Researcher: This site mixes lysines and arginines with exposed tyrosines, so a binder has to accommodate both positive charge and aromatic surface. The target is the P fimbrial regulatory protein KS71A from Yersinia similis, and the binder is an 82-residue minibinder.

Target sequence: MMKDSIYDYIKSHQSEKTFWKTSEIATAFDLSSYLARYYLTQLCNEGKLQRPQNQRGKAVLWTIPDD

Starting binder: MSFYEYFLKRAKEALSKGSKKEVNEAIQEYHDQVRKAKFPDYLKRIEDGGLTEDEKEYIKDKIDEELSDEYEELVEEVLKLQ

Folding the sequences together gives this model.
Amino acid sequence: MMKDSIYDYIKSHQSEKTFWKTSEIATAFDLSSYLARYYLTQLCNEGKLQRPQNQRGKAVLWTIPDD
Amino acid sequence: MSFYEYFLKRAKEALSKGSKKEVNEAIQEYHDQVRKAKFPDYLKRIEDGGLTEDEKEYIKDKIDEELSDEYEELVEEVLKLQ
């Protein structure tokens, strides 16, 4: 399932890259930015990702939450 | 025919042909048309330049947050067919 593949990708690269932009996931999975955001939001709602509160003018960043 | 119905029809036809590329294109074009219709001033700021890449993505993030319910309807209908 595409959502699970996105999670596994982020998790497998966690040692090299902590924060991901929506556009980076869209590019990696050949998705529109809308679909990438849809999946990332679902993962966030499930507690598998979090988005730190972003500042005005800064892109949303997605990351694996700390325990 | 509404934008929604037109692009849903395109996505369904692409699914019947097994073309994931055409499905993604239909969803992206729907998204682009709705953005242009509702937020033309913000999109022009992105196109005119003078913004950093982070500032551009911030504006896109805010636009997409405002439109998420409309986009979720199309995406959910397309995913039901897969």
């Amino acid at each position: 399932m595409m959502k699970d593949s996105i999670y596994d990708y982020i998790k497998s690269h966690q040692s090299e890259k902590t924060f991901w932009k929506t556009s980076e996931i869209a590019t990696a999975f050949d998705l529109s930015s809308y679909l990438a955001r849809y999946y990332l939001t679902q993962l966030c709602n499930e507690g598998k990702l979090q988005r730190p509160q972003n500042q005005r003018g800064k892109a949303v960043l997605w990351t694996i939450p700390d325990d | 025919m509404s934008f929604y119905e037109y692009f849903l029809k395109r996505a369904k036809e692409a699914l019947s042909k097994g073309s994931k590329k055409e499905v993604n294109e239909a969803i992206q074009e729907y998204h682009d048309q709705v953005r242009k219709a509702k937020f033309p001033d913000y999109l022009k700021r992105i196109e005119d330049g003078g913004l950093t890449e982070d500032e551009k993505e911030y504006i896109k993030d805010k636009i997409d947050e405002e439109l998420s319910d409309e986009y979720e309807e199309l995406v959910e209908e397309v995913l039901k067919l897969q």

Modeller: All the structures and binding effects here are computational judgments, not measurements. Each variant is compared with the parent sequence, meaning the best design so far.

Researcher: Binder E57, in helix 4, hydrogen-bonds to the target's T22 backbone and S23, and rests against K21 and A59. Would E57->R be an upgrade?

Modeller: No, a predicted downgrade. The variant has no reliable docked position. Arginine probably suits this spot poorly because it cannot accept those hydrogen bonds and brings positive charge near target K21.

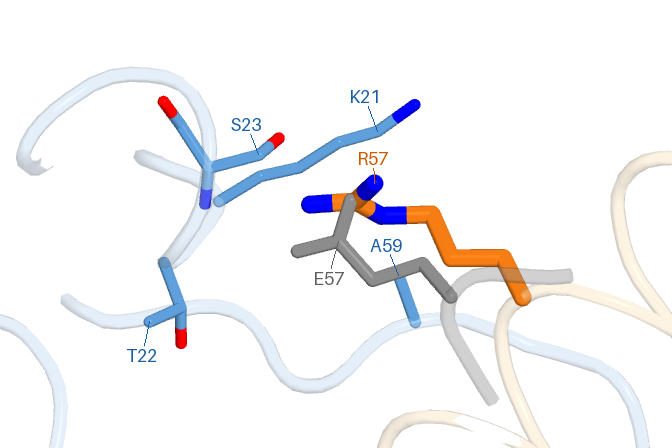
Binder E57->R, laid onto the parent's pose near target K21, T22, S23 and A59, with the old side chain gray, the new one orange and target residues blue. Each close-up shows one of several predicted models, with close polar atoms joined by dashes; a bond that most other predictions lack is treated as absent in the text.

Researcher: Binder D61, also in helix 4, forms a salt bridge with target R37 and a hydrogen bond to the V60 backbone. Does D61->W hold on as well?

Modeller: Yes, about as well in the model. Tryptophan lies against target R37, V60 and W62, with a backbone hydrogen bond to R37, while binder D64 and E65 lose their salt bridges. Added packing may offset the lost charge pairs. The parent stays.

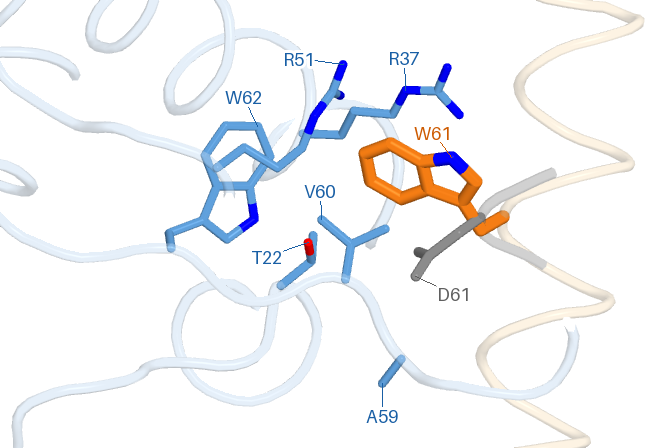
Binder D61->W with target R37, R51, V60 and W62.

Researcher: Farther along helix 4, E76 leans on target Y38. Does E76->Y bind more tightly?

Modeller: No, predicted binding is about the same, so E76 stays. The new tyrosine only grazes Y38, apparently adding little useful aromatic contact.

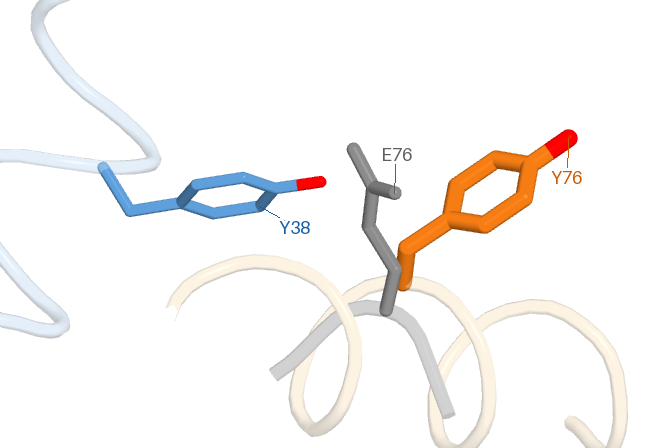
Binder E76->Y beside target Y38.

Researcher: In the same helix, E65 pairs with target R51, while E72 touches Y38 and has a backbone hydrogen bond with Y34. Should I prioritize E65->D together with E72->T?

Modeller: Yes, predicted binding rises, and this becomes the parent sequence. D65 bridges both target R37 and R51, and T72 keeps the old contacts. Binder D64 loses its R37 salt bridge, while D54 gains a hydrogen bond to the target's A59 backbone. The shorter acid may fit better between the arginines, but neither substitution can be credited alone.

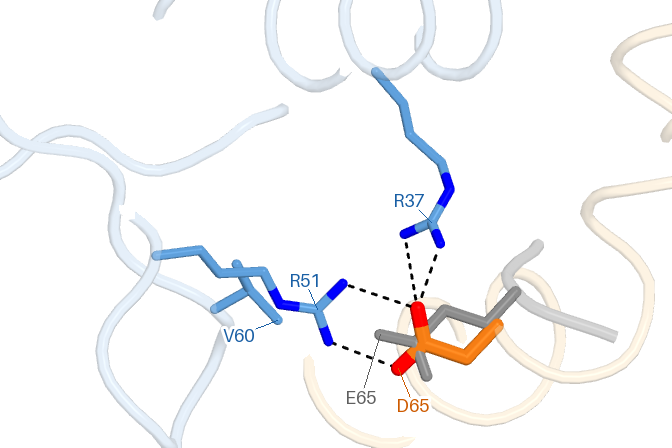
Binder E65->D with target R37, R51 and V60.

Researcher: Binder E57 still hydrogen-bonds to target T22 and S23. Suppose we swap in E57->S. Is that an upgrade?

Modeller: No, a computed downgrade. Serine touches only target A59, and binder D54 trades its A59 hydrogen bond for a salt bridge with K58. Serine seems too short to replace glutamate's bonds.

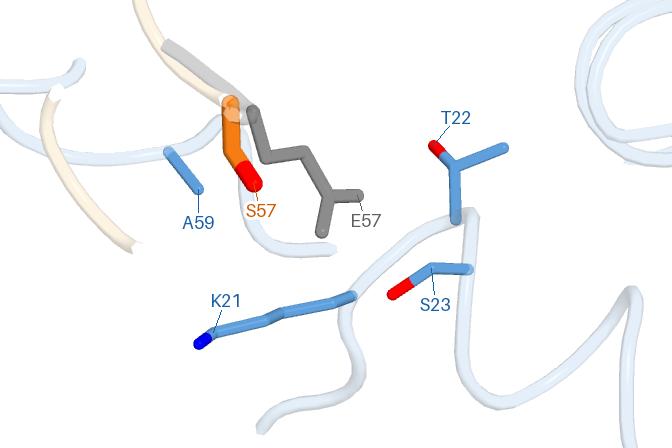
Binder E57->S with target K21, T22, S23 and A59.

Researcher: E57->D keeps the charge facing target T22 and S23. Does it hold on as well?

Modeller: No, it is predicted to hold less well. Aspartate pairs with target K21 and touches A59, but the T22 and S23 hydrogen bonds disappear, as does binder D54's bond to A59. Reach appears to matter as well as charge.

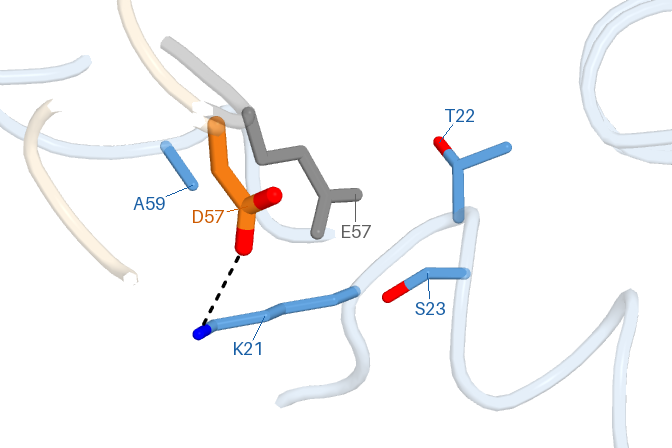
Binder E57->D with target K21, T22, S23 and A59.

Researcher: Binder H31, in helix 2, sits against target Y34. Does H31->W bind more tightly when combined with E57->Q, at the position facing T22 and S23?

Modeller: No, less tightly by prediction. W31 contacts and hydrogen-bonds to Y34, but Q57 retains only target A59, and binder Q28 loses target S32 and S33. Glutamine has the length without the charge, making it the likelier cause, though the pair leaves that unresolved.

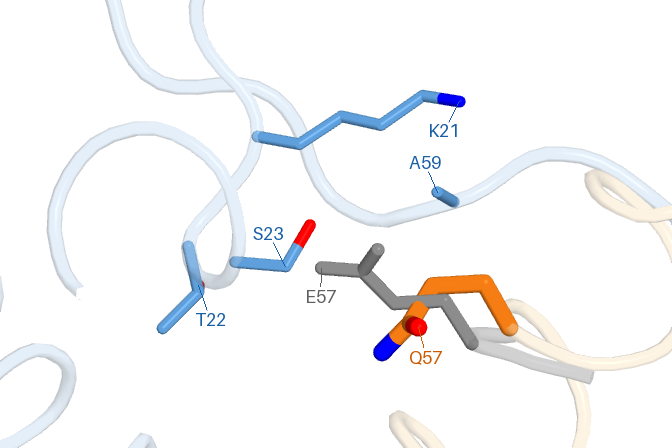
Binder E57->Q with target K21, T22, S23 and A59.

Researcher: Binder D54, in helix 4, pairs with target K21 and hydrogen-bonds to the A59 backbone. Should I prioritize D54->Y?

Modeller: No, predicted binding falls sharply, and the binder cannot be placed with confidence. A bulky neutral ring would give up the salt bridge and may crowd the neighboring target loop.

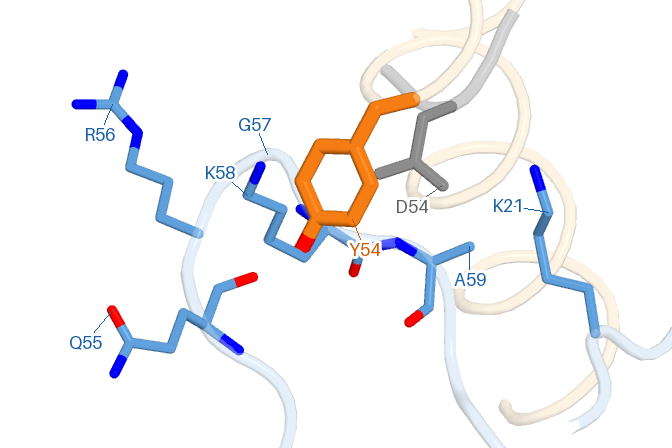
Binder D54->Y, laid onto the parent's pose near target K21 and loop residues Q55 to A59.

Researcher: N24, in helix 2, skims target D30, S32 and L35. Y58, in helix 4, lies along the target's R56, G57 and K58. Would N24->T with Y58->S be an upgrade?

Modeller: No, the model calls it a downgrade. T24 touches target S32. S58 keeps G57 and K58 and hydrogen-bonds to the K58 backbone, but loses R56. Removing the ring's broad surface could explain it, although either substitution may contribute.

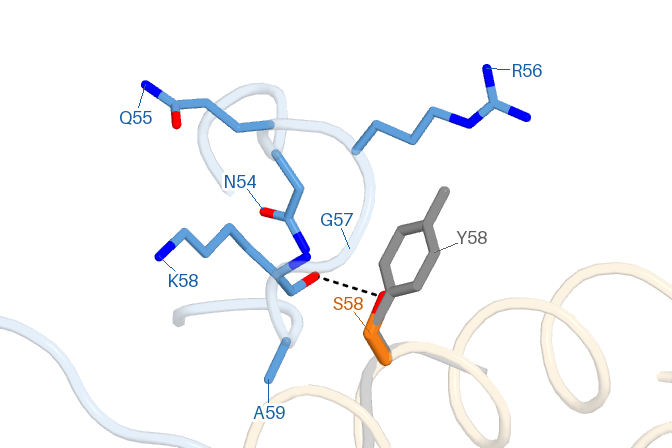
Binder Y58->S with the target loop from N54 to A59.

Researcher: On the parent carrying D65 and T72, does E57->R hold on as well as the glutamate bonded to target T22 and S23?

Modeller: No, it is predicted to hold far less well, again without a dependable pose. The same charge and hydrogen-bonding mismatch probably applies.

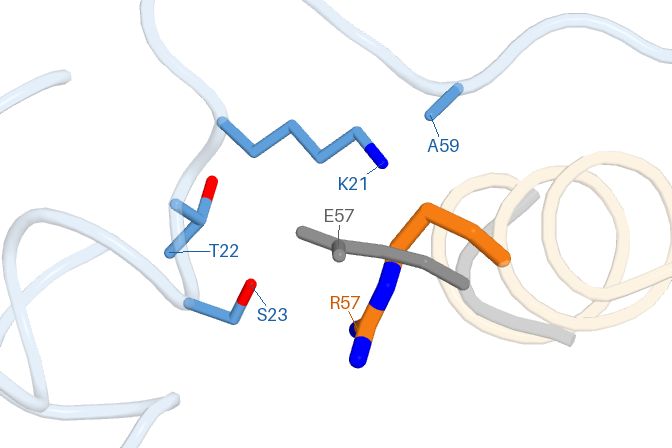
Binder E57->R with target K21, T22, S23 and A59.

Researcher: E57 also has packing contacts with target K21, S23 and A59. Does the hydrophobic E57->V bind more tightly?

Modeller: No, less tightly in the model. Valine keeps only A59. Binder D32 gains a hydrogen bond to target Y34, but binder Q28 and D54 lose contacts. Taken together, these variants suggest position 57 needs both glutamate's length and its charge.

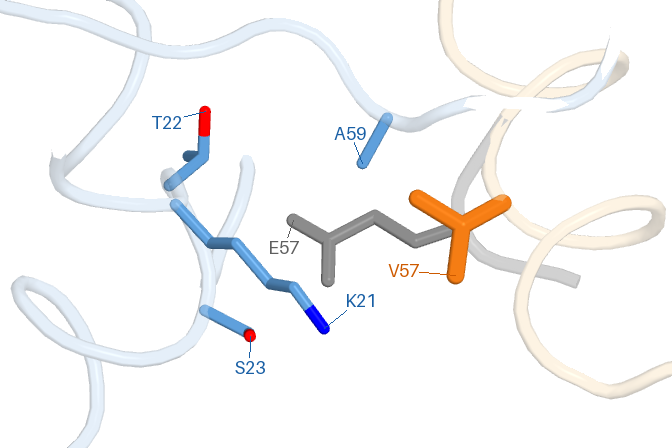
Binder E57->V with target K21, T22, S23 and A59.

Researcher: Binder D64, in helix 4, now rests against target R37 without a salt bridge. Should I prioritize D64->L?

Modeller: No, computed binding falls. Leucine touches target Y34 and R37, and binder D61 pairs with R37, but Q28 loses target S32 and S33. That loss, or having less negative charge near the arginine, may outweigh the gains.

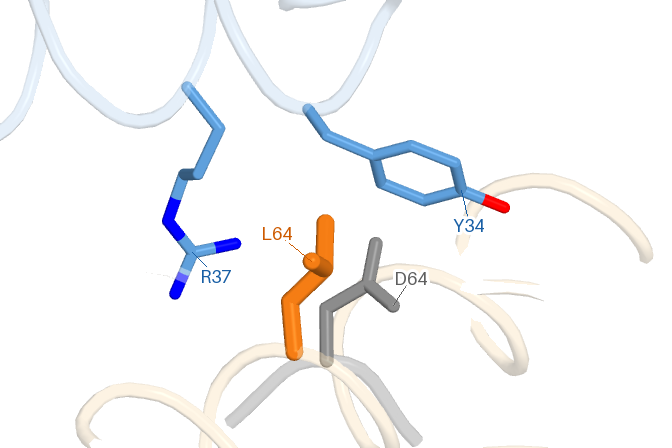
Binder D64->L with target Y34 and R37.

Researcher: Binder Q28, in helix 2, touches target S32 and hydrogen-bonds to the S33 backbone. Would Q28->K be an upgrade?

Modeller: Yes, a predicted upgrade, and the new parent sequence. Lysine gives up the S33 bond but lies against S32 and Y34, while binder D32 gains packing and a hydrogen bond with Y34. Fuller coverage of that tyrosine may be the benefit.

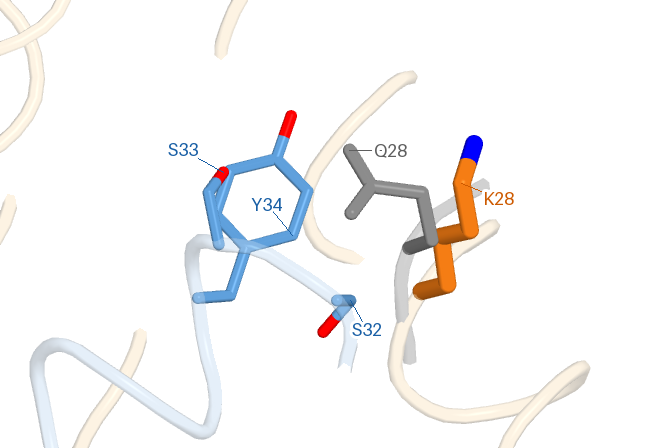
Binder Q28->K with target S32, S33 and Y34.

Researcher: Binder D65 bridges target R37 and R51, and E76 contacts Y38. Does D65->N with E76->Y hold on as well?

Modeller: No, predicted binding is far weaker. N65 loses both salt bridges and only brushes R37, while Y76 stays against Y38. Binder T72 gains a hydrogen bond to target Y34, but K28 and D32 leave that ring. E76->Y alone made little difference on an earlier parent, so neutralizing D65 is the likelier cause.

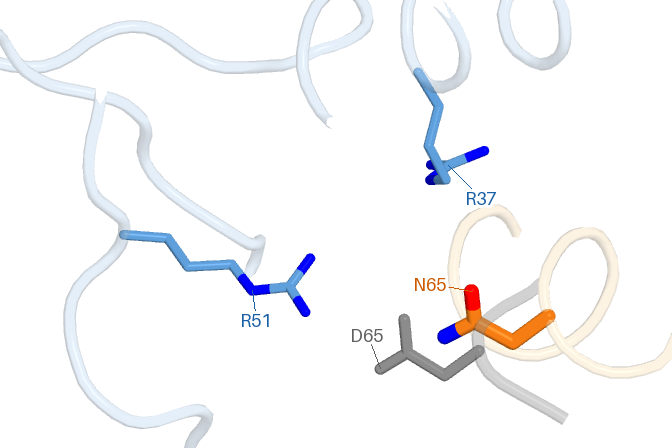
Binder D65->N with target R37 and R51.

Researcher: Binder Y71, in helix 4, lies against target Y34. Does Y71->L bind more tightly?

Modeller: Yes, much more tightly by prediction, so it becomes the parent sequence. Leucine still contacts Y34. Binder S68 gains a backbone hydrogen bond with that tyrosine and T72 also hydrogen-bonds to it, while K28 and D32 lose touch with it. The smaller side chain may let Y34 settle against helix 4, though contacts alone hardly explain so large a gain.

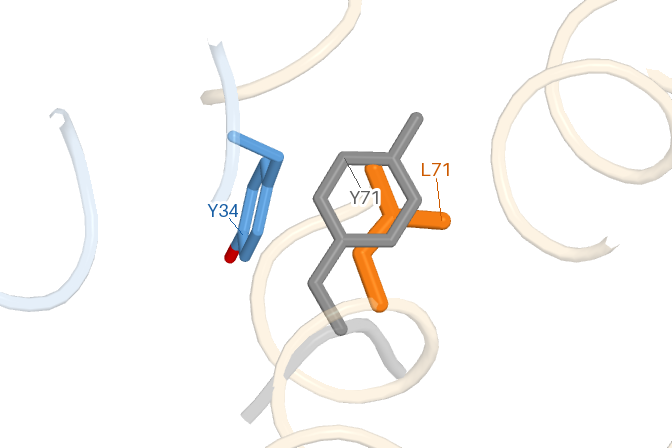
Binder Y71->L beside target Y34.

Researcher: Binder E25, in helix 2, has no consistent contact with the target. Should I prioritize E25->Q?

Modeller: No, predicted binding falls, so E25 stays. Glutamine makes no lasting contact either, so the contacts do not explain the drop.

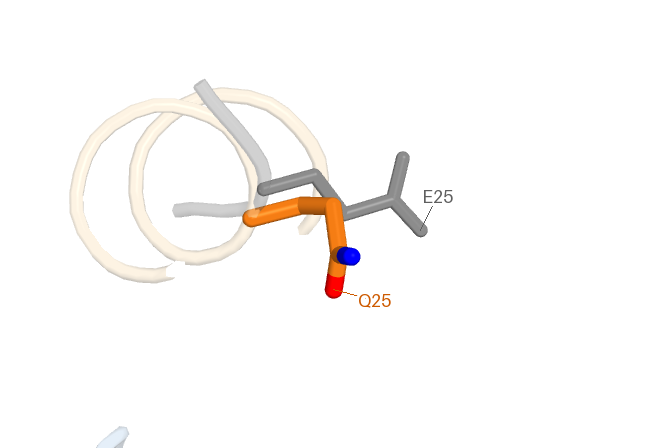
Binder E25->Q, with no target residue close enough to draw.

Researcher: Which design comes out best overall?

Modeller: The one carrying Q28->K, E65->D, Y71->L and E72->T. It is predicted to bind far better than the starting design, with a confidently modelled interface.

Final binder: MSFYEYFLKRAKEALSKGSKKEVNEAIKEYHDQVRKAKFPDYLKRIEDGGLTEDEKEYIKDKIDDELSDELTELVEEVLKLQ

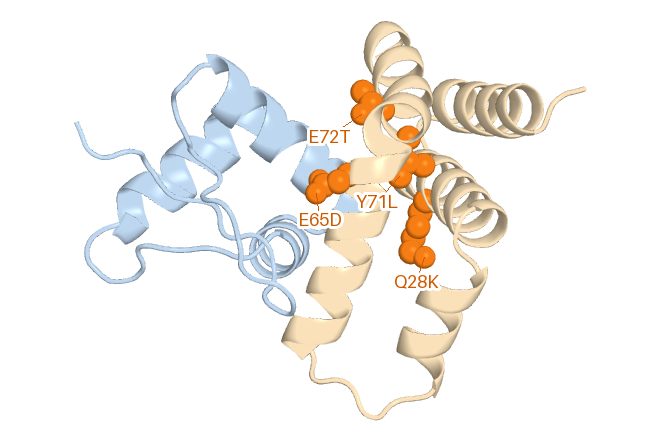
The final complex, with the target pale blue, the binder pale orange and side chains that differ from the start as orange spheres.

Researcher: What does this target want from a binder?

Modeller: The predictions favor acids placed precisely along helix 4: D54 by target K21 and A59, E57 reaching the T22 backbone and S23, and D65 between R37 and R51. They favor keeping binder Y58 along the target's R56 to K58 loop, though it was only changed in a pair.

Around target Y34, they favor leucine over tyrosine at binder position 71, supported by H31, S68 and T72, with lysine at 28 beside target S32. Binder T72, V75, E76 and L79 cover target Y38. Positions 61 and 76 each tolerate an aromatic residue without a predicted gain.

The predictions argue against shortening, neutralizing or reversing the charge of binder E57, putting a bulky ring at 54, or putting leucine at 64. They also disfavor glutamine at 25 and, probably, removing the charge at 65.